User: The target is a response regulator from Aquimarina, possibly one domain of it: MLKPINILISEDENLNFVLLQKLLQRIIKSPLNIQHAINGKEAVEFCTQDTDLILMDIEMPIMNGFDASEILKQRYPNIPIIIQTAHCSKDHRLKAKKLGCNAFLAKPIIRKDFESLVSYILPAVAAC
The starting binder is this nanobody: QVQLQESGGGLVQAGGSLRLSCAASGRTFSIKIMGWFRQAPGKEREFVAAIMLPGDSTKYVDSVKGRFTISRDNSKNTVYLEMNSLKPEDTAVYYCGALKWYITITPDEDDYDYWGQGTQVTVSS

A model of the two together, with the target as the first chain:
């Protein structure tokens, strides 16, 4: 009997969400629950203590990913947050690192790098 | 709380080989990326190679592709740089760096949290 893996994806572009969903479905063999937040406010609202991983885009309407990550790290310090963005400036990398985010993924997401990172952060989900 | 110790530098003839080692000690579980930079006299420190410890993905500067190989020892916190077909232009002080944070772009010098003291590599004609 496998516990479901609960992943929150905060991403305002549908094509990017579908890509991440397909990547996760490929690497996670346990039952997988994915919630989709389209802005940082929804990400803060949808996250619970049962959330196992947060994939957070930085540039989102209403509340950006940095502001959401700050709130979520204060509320749930042990839930890993992976930042993903097309904007890989040094200032963005330093801000994400200072907030305690667990990784910073440049878009476009490379499958092998994403799979290695998720398997590292969630070792119970290793394929095979 | 991480210390890095380079070794394996020295004088070698052009066309020769060297293997550099970088041993990490302290709170090494936090390290996600280890890499090599080099600095020739009067030049800025330049990226050589990096390895992402989850999954062992590697990156190289173009001038060393096919000649240098970065690898690691799974039982130890040690990263290697095997340098083959060495050229006089490879002469530099080689620095090991460690980064506590996973990023998928090639990390620049300012991203690294820890540095070793460097090991001299001199390639004679």
């Amino acid at each position: 009997m496998l516990k479901p893996i609960n992943i929150l994806i905060s991403e305002d572009e549908n094509l990017n969400f579908v890509l991440l969903q397909k990547l996760l479905q490929r690497i996670i063999k346990s039952p997988l629950n994915i919630q989709h937040a389209i802005n940082g406010k929804e990400a803060v609202e949808f996250c619970t203590q049962d959330t196992d991983l947060i994939l957070m885009d930085i540039e989102m309407p209403i509340m950006n990913g940095f502001d959401a990550s700050e709130i979520l790290k204060q509320r749930y310090p042990n839930i890993p947050i992976i930042i993903q963005t097309a904007h890989c400036s040094k200032d963005h990398r330093l801000k994400a690192k200072k907030l305690g985010c667990n990784a910073f993924l440049a878009k476009p997401i490379i499958r092998k790098d994403f799979e290695s990172l998720v398997s590292y952060i969630l070792p119970a989900v290793a394929a095979c | 709380q991480v210390q890095l110790q380079e070794s394996g530098g020295g004088l070698v003839q052009a066309g020769g080989s060297l293997r550099l080692s970088c041993a990490a000690s302290g709170r090494t579980f936090s390290i996600k990326i280890m890499g090599w930079f080099r600095q020739a006299p009067g030049k800025e420190r330049e990226f050589v190679a990096a390895i992402m410890l989850p999954g062992d993905s590697t990156k190289y500067v173009d001038s060393v592709k096919g000649r240098f190989t970065i690898s690691r020892d799974n039982s130890k916190n040690t990263v290697y740089l095997e340098m083959n077909s060495l050229k006089p232009e490879d002469t530099a002080v080689y620095y090991c760096g460690a980064l506590k944070w996973y990023i998928t772009i090639t990390p620049d010098e300012d991203d690294y949290d820890y540095w070793g003291q460097g090991t001299q590599v001199t390639v004679s004609s």
How does it sit?

Model: All structures and binding outcomes here are computed predictions, not measurements. Numbering runs sequentially along each chain, without an antibody scheme.

CDR3 makes most of the contacts. Binder Y102 and T104 pair backbone to backbone with target strand residue F104, while binder W101 lies against target R93, A96 and K97. Binder D108, D110, D111 and D113 form salt bridges with the target's helical K90, R93 and K97. Binder K32 in CDR1 and P54 in CDR2 meet target Y120.

User: What does P54I do?

Model: The modelled interaction gets stronger. Proline touches only target Y120, whereas isoleucine also reaches S116, probably covering more of that helix with its branched side chain. This design becomes the parent sequence.

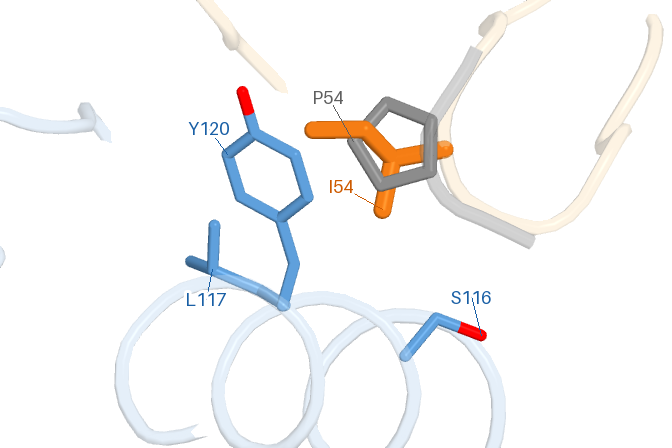
P54I beside target S116, L117 and Y120, with the old side chain gray, the new one orange and target residues blue. Here and below, any dashes link polar atoms that lie close in one sampled model; the text goes by what most predictions agree on, which may be fewer bonds.

User: And W101I, in CDR3?

Model: It is predicted to be damaging. Isoleucine keeps target A96 and K97 but loses tryptophan's contacts with R93, A103 and F104 and its hydrogen bond to the C101 backbone. The smaller side chain seems to fill this site less well here, and the parent sequence stays.

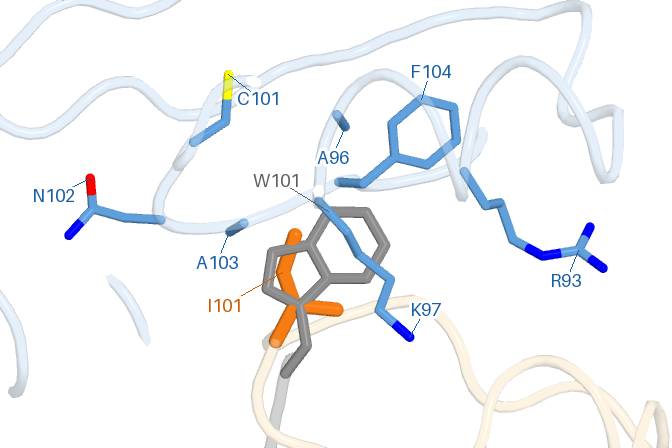
W101I with target R93, A96, K97 and C101 to F104.

User: What about I103S?

Model: The modelled interaction weakens, so it is dropped. Isoleucine rests against target F104, while serine hydrogen-bonds to that residue's backbone. The bond may not repay the lost nonpolar contact.

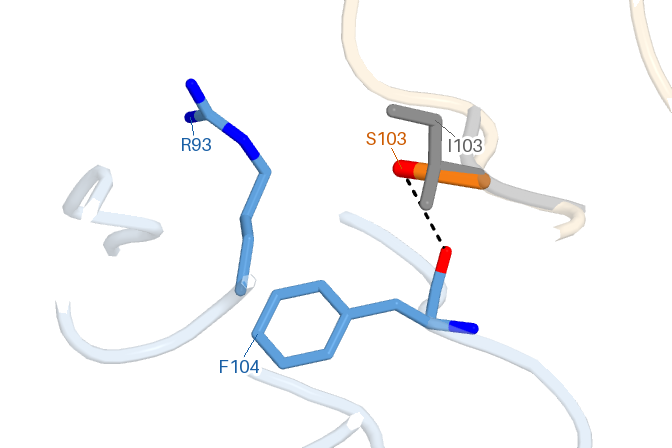
I103S near target R93 and F104.

User: How does L99M/W101I/T104N/I105V fare?

Model: This set is predicted to be advantageous and becomes the parent sequence. Binder I101 now reaches target C101 and A103 as well as A96 and K97. Binder N104 gives up threonine's pairing with target F104 but keeps the hydrogen bond to A106, and binder Y102 gains a backbone bond to target N102. Binder V105 retains target C88 and R93, while M99 makes no steady contact. The loop may be seated differently, but no single mutation can take the credit.

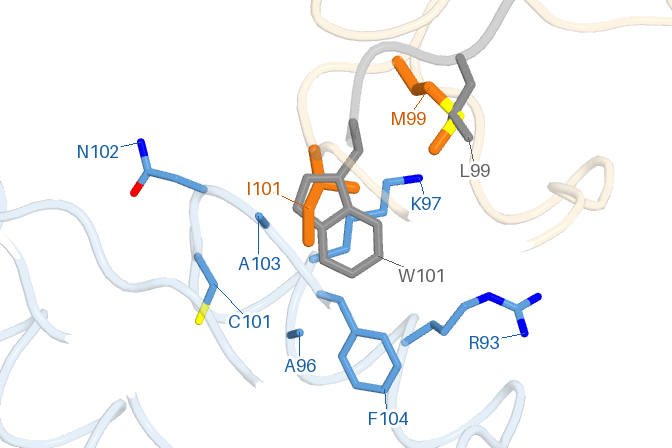
W101I and L99M with target R93, A96, K97 and C101 to F104.

User: From there, D56G/I103S?

Model: The modelled interaction gets weaker, and neither is kept. Binder position 56 has no steady contact either way. At 103, a contact with target R93 gives way to a hydrogen bond to the F104 backbone, and binder Y102 loses its bond to target N102.

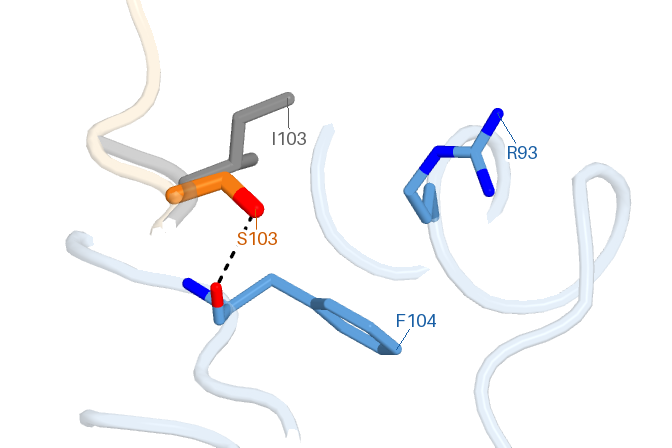
I103S alongside target R93 and F104.

User: What happens with D56G/I101Y/I103P/N104T?

Model: The prediction is severely damaging, with no reliable placement of the binder, so the parent sequence stands. Proline lacks a backbone NH and could distort the stretch lying along the target strand, but the four mutations cannot be separated.

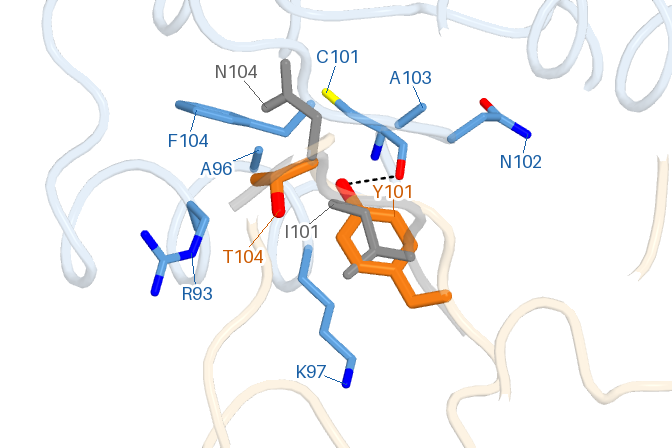
I101Y and N104T with target R93, A96, K97 and C101 to F104.

User: And I103S alone on this parent sequence?

Model: It weakens the modelled interaction and is not kept. Serine touches target F104 and bonds to its backbone, but isoleucine's contact with R93 goes. Binder I101 also loses target C101, and binder Y102 loses target N102, suggesting that the neighbors shift.

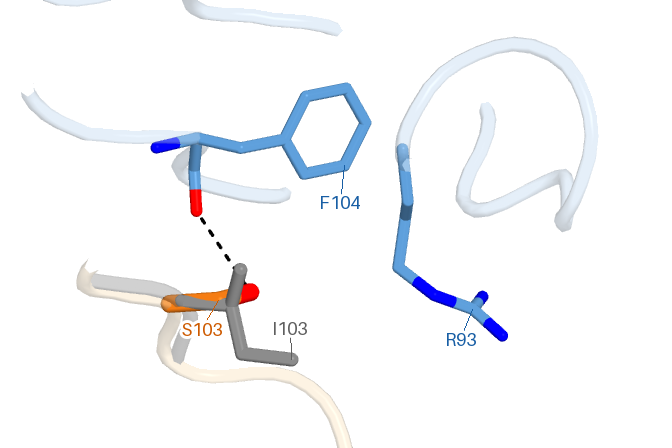
I103S shown with target R93 and F104.

User: What about Y102P/I103S?

Model: The pair is predicted to be very damaging and is discarded. No dependable complex emerges. In the parent sequence, binder Y102 bonds to the backbone of target N102 and F104 and lies against A103, L105 and L117. Proline lacks both its aromatic ring and its backbone NH, a likely reason for faring worse than I103S alone.

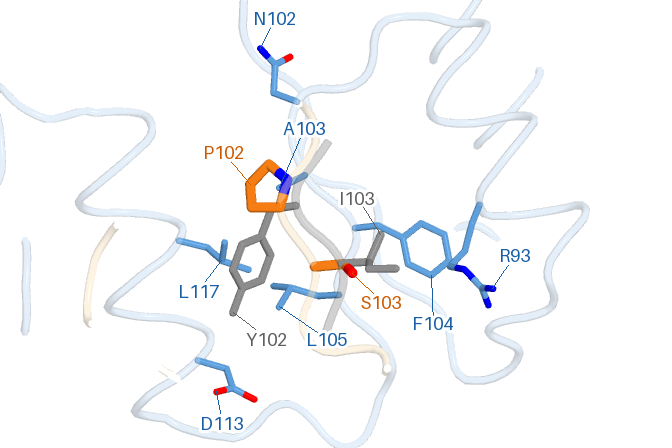
Y102P and I103S with target R93, N102 to L105, D113 and L117.

User: How does I101V compare?

Model: It is predicted to be tolerated, leaving the parent sequence in place. Valine keeps target K97 and A103 but lets go of A96 and C101, so those two contacts appear dispensable here.

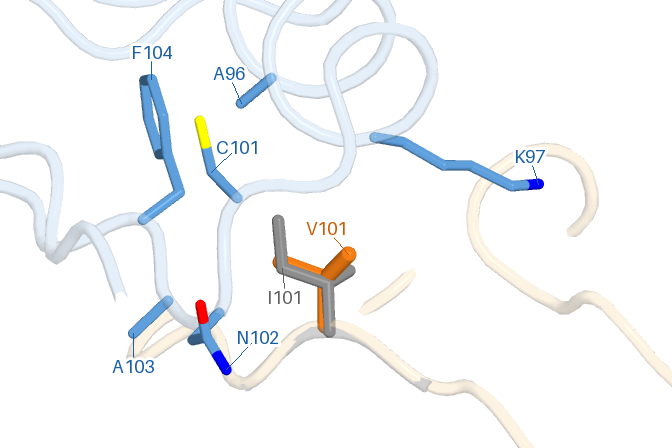
I101V with target A96, K97 and C101 to F104.

User: And I54W/D108E?

Model: The modelled interaction gets weaker, so both are dropped. Tryptophan touches target S116, L117 and Y120, as isoleucine now does. Glutamate keeps the salt bridge to target R93 but loses aspartate's bridge to K90. Either that loss or tryptophan's bulk could be responsible.

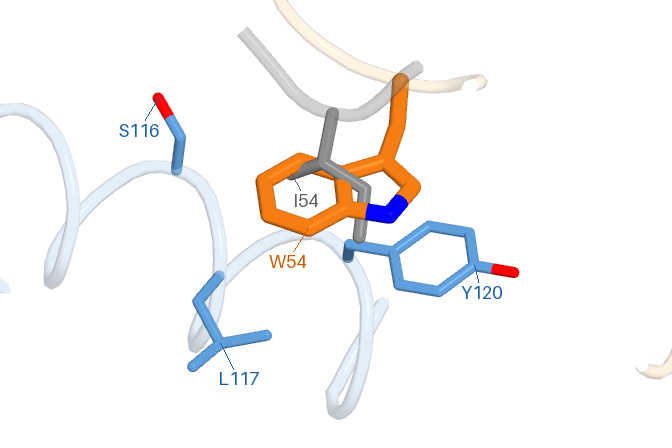
I54W beside target S116, L117 and Y120.

User: What does I54V/N104K/D110T/D113S do?

Model: It makes the modelled interaction much weaker and is not carried forward. Valine keeps isoleucine's partners. Binder K104 gains a salt bridge to target D113 but leaves L105 and A106. Binder T110 and S113 forfeit the salt bridges to target K90 and K97. Removing two acids and adding a lysine plausibly suits this basic surface poorly.

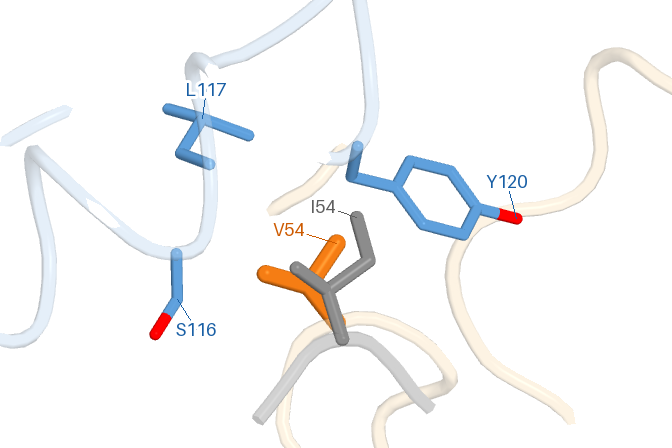
I54V beside target S116, L117 and Y120.

User: What about F29S/Y102F/I103P/N104T?

Model: These are predicted to be heavily damaging, and the parent sequence is unchanged. The binder finds no convincing position, so there are no new contacts to read. The mutations alter binder F29, whose backbone bonds to target Y120, and three residues along the target strand. Proline at 103 is again a suspect, though never tested alone.

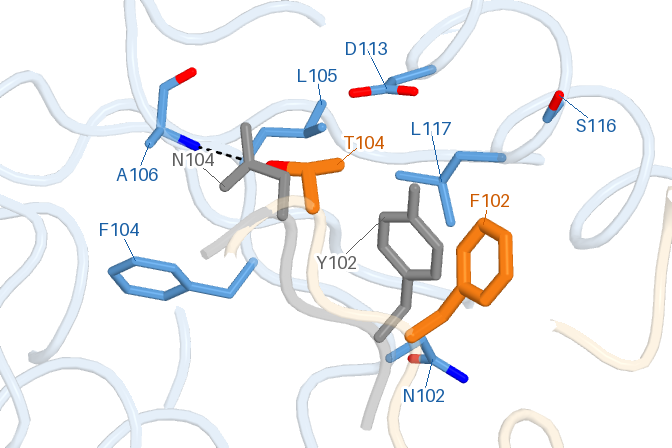
Y102F and N104T with target N102, F104 to A106, D113, S116 and L117.

User: And Y102F/V105E/D108L/D111G?

Model: The modelled interaction weakens drastically, leaving no trustworthy complex, and none is kept. The set removes two binder acids that bridge to target R93, one also reaching K90, and puts a charge where valine meets target C88 and R93. The effect of losing the tyrosine hydroxyl cannot be singled out.

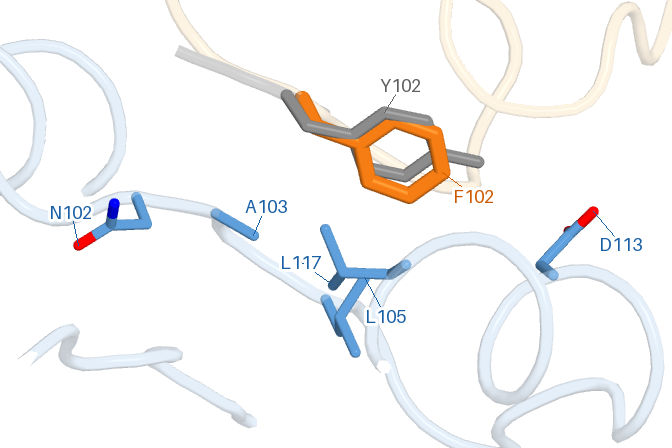
Y102F with target N102, A103, L105, D113 and L117.

User: How does I103S/E109P fare?

Model: It is predicted to be advantageous and becomes the parent sequence. Serine again trades target R93 for the F104 backbone, while binder D111 now also lies against R93. Neither glutamate nor proline at binder 109 holds a steady contact. Since I103S alone is unfavorable on the same parent sequence, E109P makes the difference, perhaps by stiffening the loop. The contacts do not settle why.

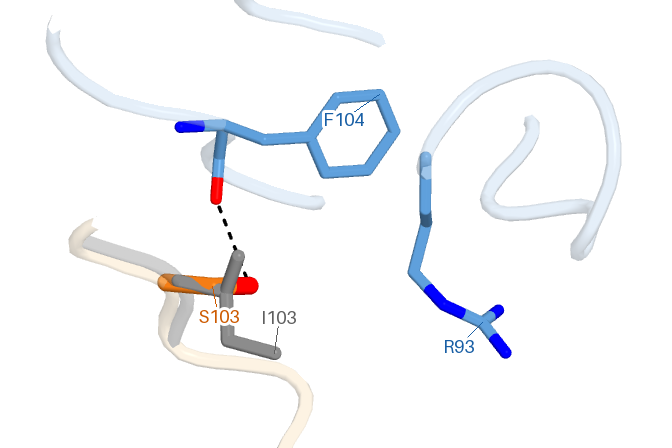
I103S next to target R93 and F104.

User: What about I54L?

Model: The modelled interaction gets far weaker, so isoleucine stays. Leucine keeps only target Y120, losing S116 and L117. The two side chains are the same size, so shape probably matters: isoleucine branches closer to the backbone.

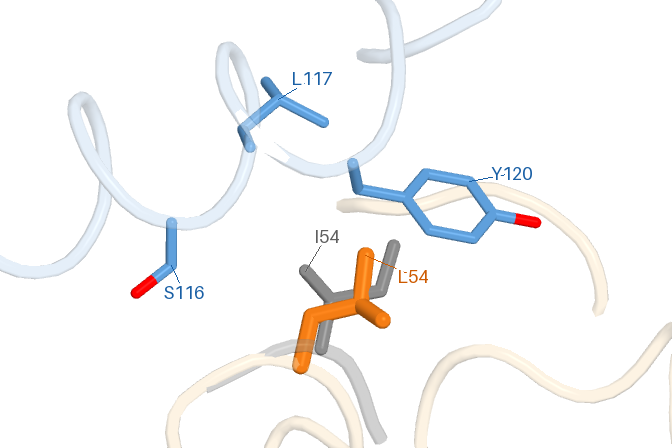
I54L beside target S116, L117 and Y120.

User: And M52N/I101T?

Model: Together they are predicted to be strongly damaging and are dropped. Binder 52, in CDR2, loses a marginal contact with target D113. Threonine at 101 keeps target A103 and bonds to the C101 backbone but loses A96 and K97. Since similarly sized valine is tolerated earlier, polarity may be the problem, though M52N could contribute.

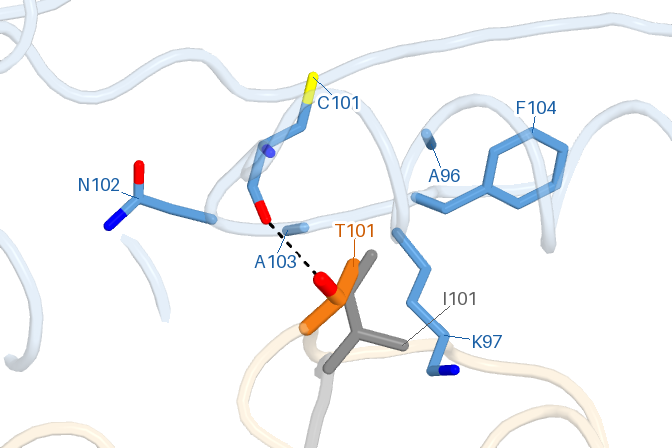
I101T with target A96, K97 and C101 to F104.

User: What does N104T do?

Model: The modelled interaction stays about the same, as does the parent sequence. Threonine keeps target L105 and the hydrogen bond to A106. It restores backbone pairing with target F104 while binder S103 loses its bond there, which may be an even exchange.

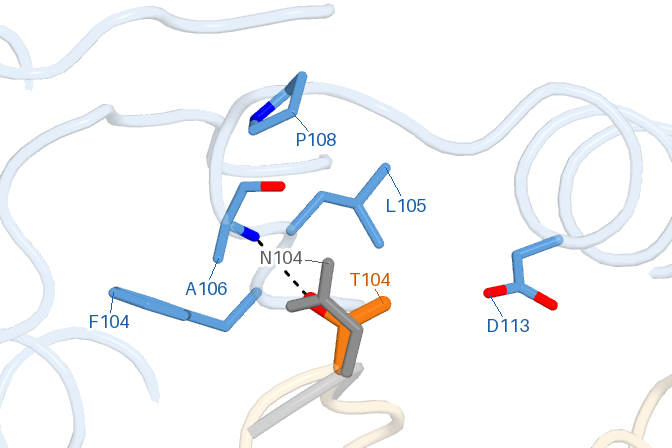
N104T with target F104 to A106, P108 and D113.

User: Which design is best overall, and what does this target want?

Model: The best carries P54I/L99M/W101I/I103S/T104N/I105V/E109P, with a confidently modelled interface and a predicted interaction far stronger than at the start.
Its sequence is: QVQLQESGGGLVQAGGSLRLSCAASGRTFSIKIMGWFRQAPGKEREFVAAIMLIGDSTKYVDSVKGRFTISRDNSKNTVYLEMNSLKPEDTAVYYCGAMKIYSNVTPDPDDYDYWGQGTQVTVSS

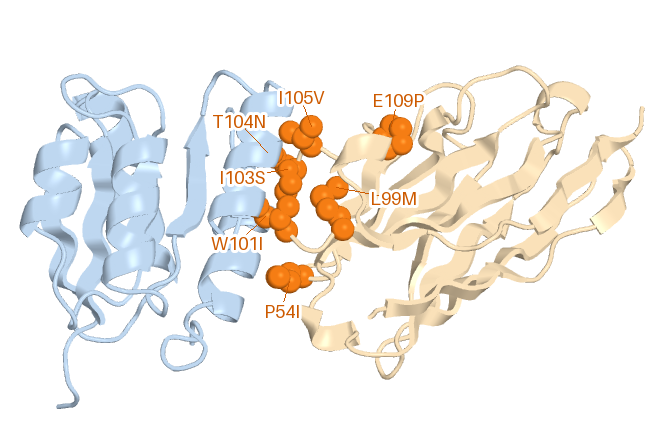
The final complex, with the target pale blue, the binder pale orange and side chains that differ from the start as orange spheres.

The predictions favor a CDR3 lying along the target strand from A103 to A106. Binder Y102 pairs with that backbone and covers target L105 and L117, while asparagine or threonine at binder 104 bonds to target A106. Binder 101 suits a nonpolar side chain against target K97 and A103, with isoleucine and valine comparable in the remodelled loop. Serine at binder 103 is favored only alongside P109.

On either side, the predictions favor isoleucine at binder 54 against target S116, L117 and Y120, and aspartates at binder 108, 110, 111 and 113 facing target K90, R93 and K97.

They argue against leucine at binder 54. Proline at 102 or 103, threonine at 101 and removal of those aspartates also look best avoided, although that evidence comes from designs with several mutations.